# Nanobody mutations at a helical surface of a MarR family regulator

The nanobody covered a largely helical surface of a DNA-binding MarR family transcriptional regulator from Acidobacteriaceae. A long helical stretch supplied small, aliphatic and polar side chains, flanked by a strand and the end of another helix.

Target sequence: MATAKKQRAAVVATEKLVELAEFRYRLRRFLSFSETASEAVGISAQQYQLLQVVAAVPAGQESSITYIAERMMVRHNSAVELVDRAEKAALVRRVADESDHRRSLVEITGRGAELLSQLVAQHLIEVEAEGPELVRTLQRLISARAATTRKGGER

Starting nanobody: EVQLVESGGGLVQPGGSLRLSCAASGFSIVVLLMAWYRQAPGKGRELVAGIFLNGQLVYADSVKGRFTISRDNAKNTLYLQMNSLRPEDTAVYYCAAFPPGSSDDKSPNPYWGQGTLVTVSS

All structures and binding outcomes described here were predicted by a model rather than measured. Residues are numbered sequentially along each chain, without an antibody numbering scheme. Each nanobody mutant was made from, and compared with, the parent sequence, meaning the best design up to that point.

## 1. F98→Y

F98 in CDR3 rested against target S117. Tyrosine was predicted to strengthen binding and entered the parent sequence. It kept the same contact, so the contacts alone did not explain the benefit of the added hydroxyl.

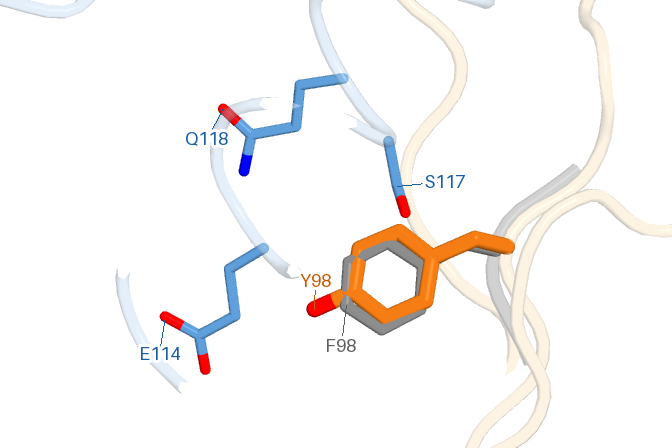
F98→Y with the old side chain in gray, the new one in orange, and target E114, S117 and Q118 in blue. In every panel, a dashed line is a polar contact in that particular model; some don't hold up in repeat predictions, and the text doesn't count them.

## 2. K106→V

K106 in CDR3 lay against target I125. With valine the modelled interaction got weaker, and lysine was retained. The mutant could not be placed reliably; a short, branched side chain may have lacked the reach of lysine.

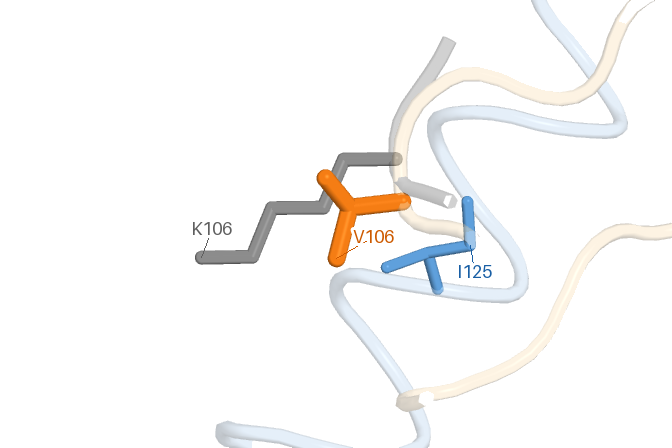
K106→V beside target I125.

## 3. Q56→R

Q56 in CDR2 contacted target A55. Arginine was strongly disfavored by the calculation and was discarded. No dependable binding geometry emerged, perhaps because a longer, charged side chain fitted poorly at this helix end.

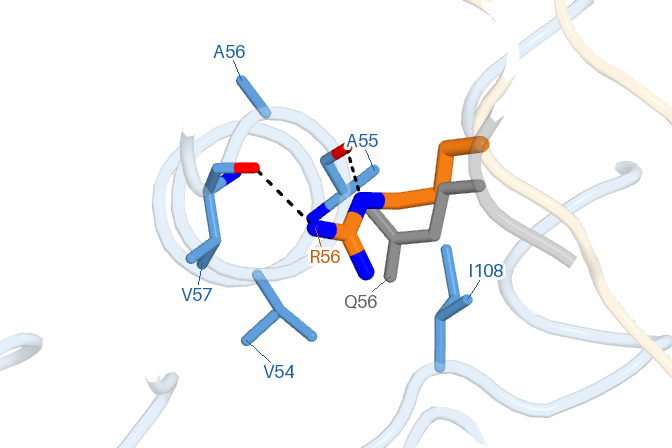
Q56→R near target V54, A55, A56, V57 and I108.

## 4. Y98→Q

The ring of Y98 sat against target S117. Glutamine was predicted to weaken binding greatly, so tyrosine stayed. The resulting complex was uncertain, but the loss suggested that a flexible polar group could not replace a broad aromatic face.

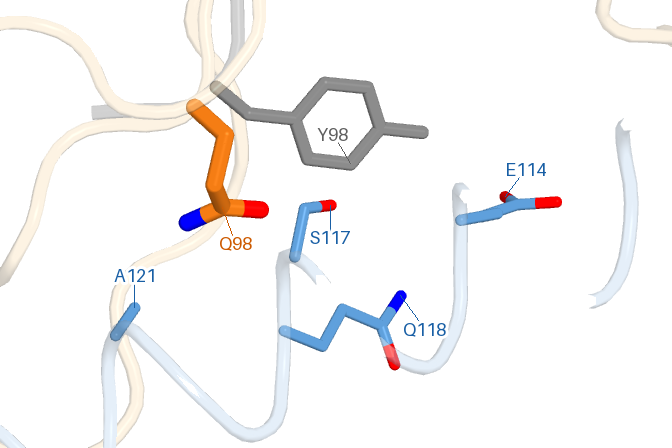
Y98→Q with target E114, S117, Q118 and A121.

## 5. F52→K

F52 in CDR2 covered a nonpolar patch formed by target A55, I108, A113 and L116. Lysine was computed to be highly unfavorable and was rejected. The model found no convincing arrangement, plausibly because burying a charge there would strip it of water without offering a partner.

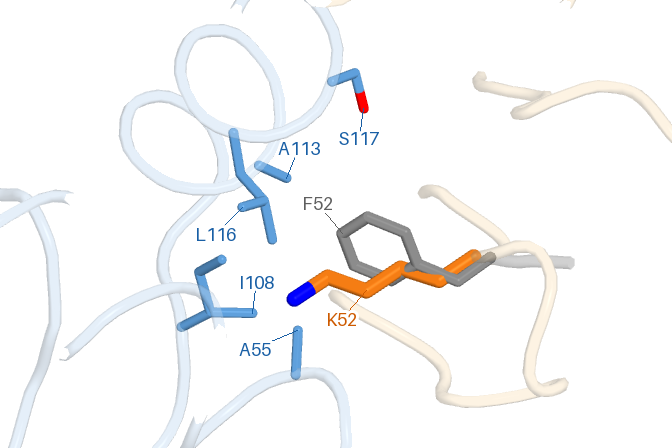
F52→K overlaid on the parent's pose, with target A55, I108, A113, L116 and S117.

## 6. Y98→L/S102→N

In CDR3, Y98 contacted target S117, while S102 only grazed target I125. The modelled interaction got much weaker, and neither mutation was kept. Placement of the mutant was unreliable. Loss of the ring would fit the glutamine result, although S102→N may also have contributed.

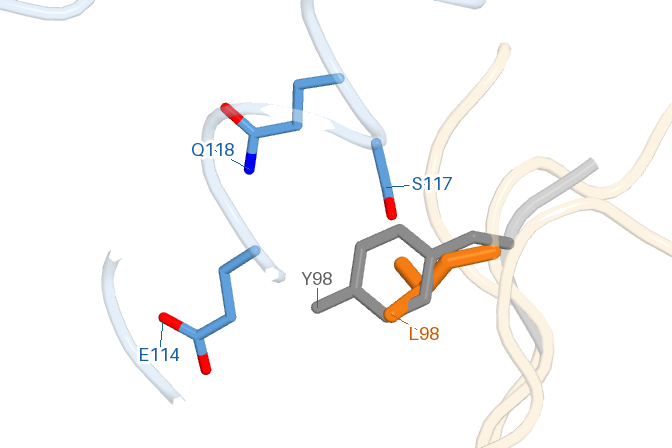
Y98→L overlaid on the parent's pose, with target E114, S117 and Q118.

## 7. I29→R/F52→L

I29 in CDR1 had no persistent target contact, whereas F52 covered target A55, I108, A113 and L116. The calculation favored the pair, and both were carried forward.

R29 formed a salt bridge with target E128, while the smaller L52 only brushed target A55, I108, A113 and S117. In the framework, L47 gained contact with target E114, and D61 lost its packing against target R93. The new charge pair was a plausible source of the gain, but this mutant could not separate the two mutations.

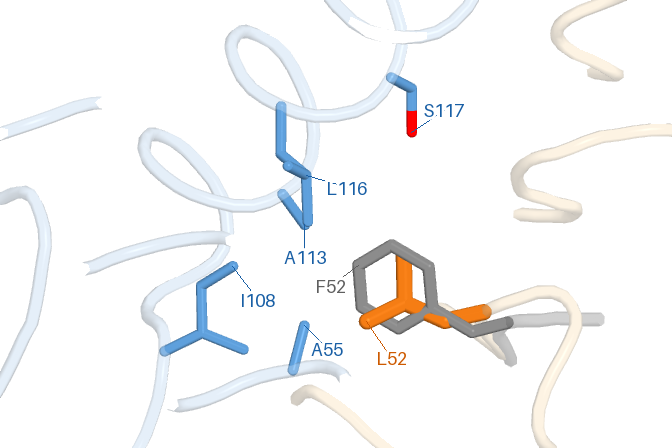
F52→L among target A55, I108, A113, L116 and S117.

## 8. P100→I

P100 in CDR3 lightly touched target A121 and L124. Isoleucine was predicted to weaken binding and was not adopted. It packed against target L124, but nanobody K106 and P108 lost their contacts with target I125 and A121, respectively. Proline restricts the backbone and may have held the loop in a useful shape.

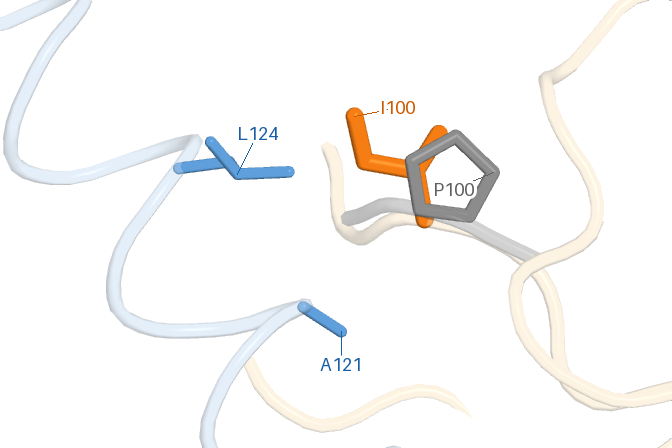
P100→I beside target A121 and L124.

## 9. L32→Y/Q56→R

L32 in CDR1 lay across target S117, V120 and A121, and Q56 met target A55. This combination was computed to be very unfavorable, leaving the parent sequence unchanged. No trustworthy complex resulted. Because Q56→R had been strongly disfavored alone, the effect of the bulkier tyrosine remained unknown.

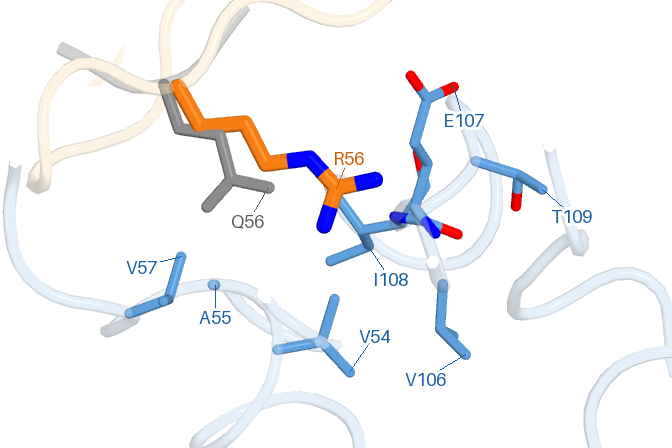
Q56→R overlaid on the parent's pose, near target V54, A55, V57 and I108.

## 10. M34→Q

M34 in CDR1 made no sustained contact with the target. Predicted binding was essentially unchanged by glutamine, and methionine remained. Q34 also stayed off the interface, consistent with its neutral effect, although nanobody V58 gained contact with target I108.

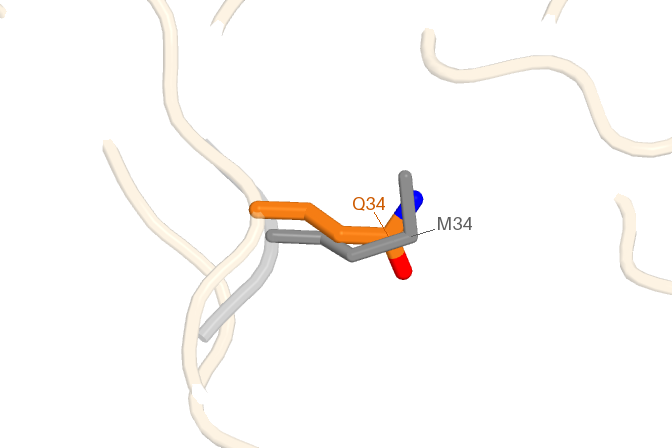
M34→Q, with no target residue near enough to draw.

## 11. N54→S

N54 in CDR2 was hydrogen bonded to the backbone of target A55. The modelled interaction got stronger with serine, which joined the parent sequence. S54 preserved that bond, nanobody Q56 gained one to the backbone of target V54, and nanobody L52 settled against target I108 and A113. The shorter side chain probably let CDR2 sit closer.

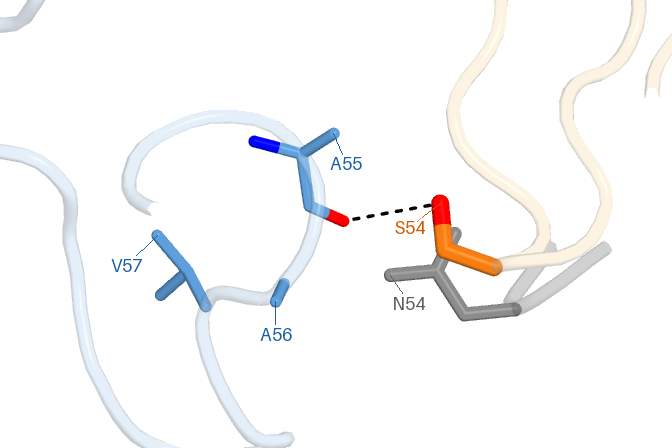
N54→S beside target A55, A56 and V57.

## 12. R29→N/V58→Y

R29 paired with target E128, and V58 in CDR2 lay against target I108, T109, G110 and A113. The calculation strongly disfavored this mutant, which was dropped. Its binding geometry was unresolved. Removal of the charge, crowding by tyrosine in a close-fitting site, or both could have been responsible.

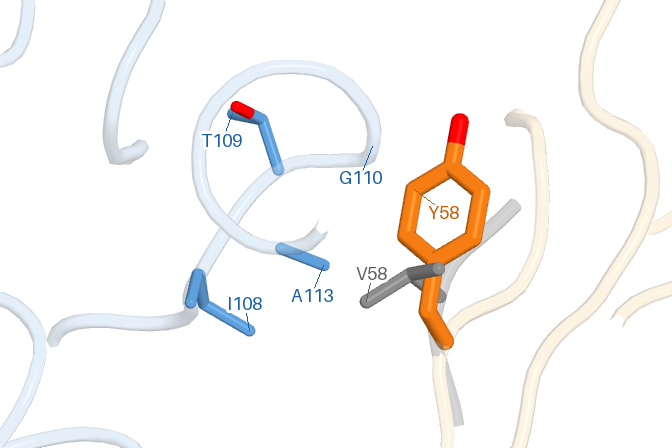
V58→Y with target I108, T109, G110 and A113.

## 13. P99→W

P99 in CDR3 made only glancing contact with target A121. Tryptophan was computed to be favorable and was retained.

W99 itself remained marginal to the interface, but nanobody Y98 gained packing against target E114, as did nanobody P100 against target A121 and L124. Nanobody L47 and P108 lost contact with target E114 and A121, respectively, and the salt bridge from framework K64 to target E107 disappeared. The benefit therefore seemed indirect, perhaps reflecting a repositioned CDR3.

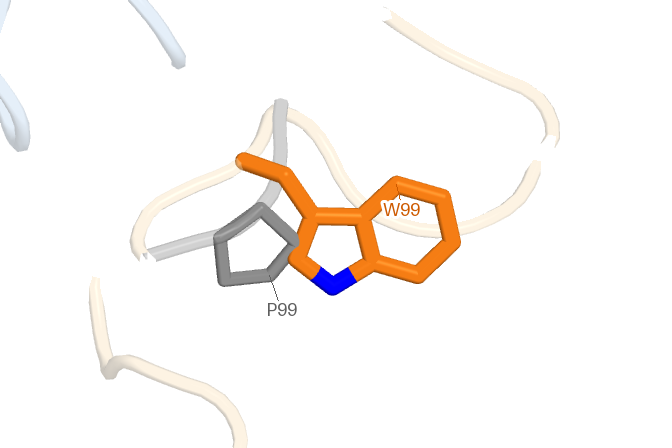
P99→W, with no target residue within drawing range.

## 14. Y98→Q/P108→E

Y98 now packed against target E114, S117 and Q118 and was hydrogen bonded to that glutamate; P108 in CDR3 had no lasting contact. Together the mutations were predicted to weaken binding sharply, and both were discarded.

Q98 still touched target S117 and Q118 but lost target E114, and nanobody E108 found no steady partner. Nanobody L47 regained target E114, while nanobody L33 lost target A113. Given the earlier single mutant, removal of tyrosine was probably sufficient to explain the decline.

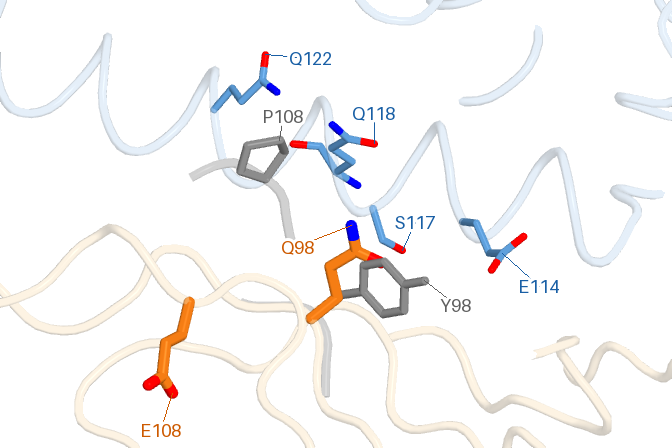
Y98→Q/P108→E with target E114, S117, Q118 and Q122.

## 15. R29→I

R29 formed the salt bridge to target E128. Restoring isoleucine made the modelled interaction weaker, so arginine stayed. I29 had no stable contact, nanobody Y98 lost packing against target E114, and nanobody P100 lost target A121 and I125. This single mutation isolated a contribution from arginine, whose salt bridge may also have steadied CDR3 against the helix.

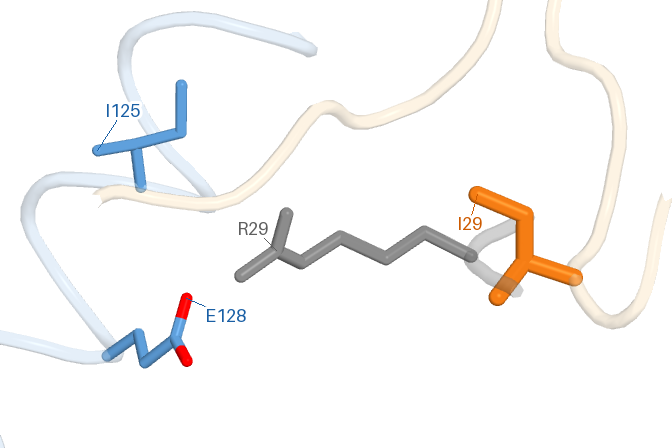
R29→I near target I125 and E128.

## 16. L52→E/P100→Y

L52 contacted target I108 and A113, while P100 lay against target A121, L124 and I125. The pair was heavily disfavored by the calculation and was not kept. The mutant had no well-defined placement. A charge on the nonpolar patch and loss of proline both echoed earlier unfavorable mutations, but their effects could not be separated.

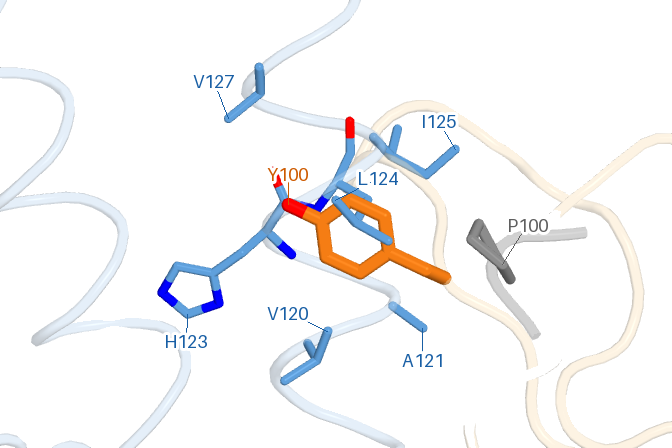
P100→Y overlaid on the parent's pose, with target V120, A121, H123, L124, I125 and V127.

## The preferred design and its interface

The best design carried I29→R/F52→L/N54→S/F98→Y/P99→W and was predicted to bind far more favorably than the starting nanobody, with a confidently modelled interface.

Final sequence: EVQLVESGGGLVQPGGSLRLSCAASGFSRVVLLMAWYRQAPGKGRELVAGILLSGQLVYADSVKGRFTISRDNAKNTLYLQMNSLRPEDTAVYYCAAYWPGSSDDKSPNPYWGQGTLVTVSS

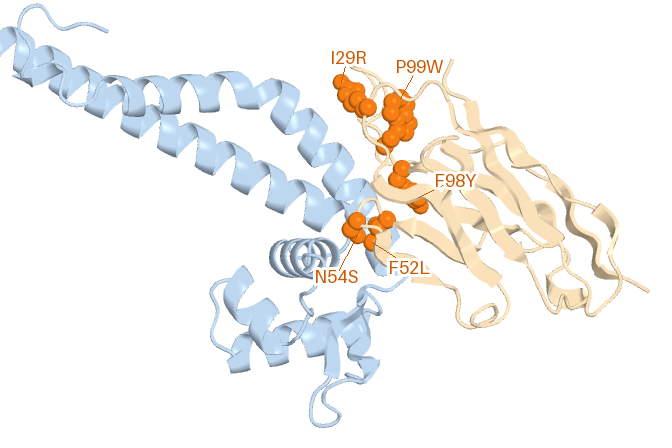
The whole final complex, with the target in pale blue, the nanobody in pale orange, and side chains differing from the start as orange spheres.

Along the target's long helical stretch, the predictions favored arginine at nanobody position 29 opposite target E128, tyrosine at 98 against target E114, S117 and Q118, and proline at 100 over target A121, L124 and I125. Tryptophan at 99 appeared to help indirectly. Nanobody L32, L33, Y37 and L47 added contacts, although none was varied alone.

In CDR2, the preferred design placed nonpolar L52 and V58 against target I108 and A113, with small, polar S54 and neutral Q56 hydrogen bonding to the target backbone. Leucine at 52 was never shown independently to surpass phenylalanine.

The calculations argued against charge at nanobody position 52, arginine at 56, valine at 106, and loss of the ring at 98 or the proline at 100. Overall, they favored close nonpolar packing supported by hydrogen bonds, with positive charge placed where the target offered an acidic partner.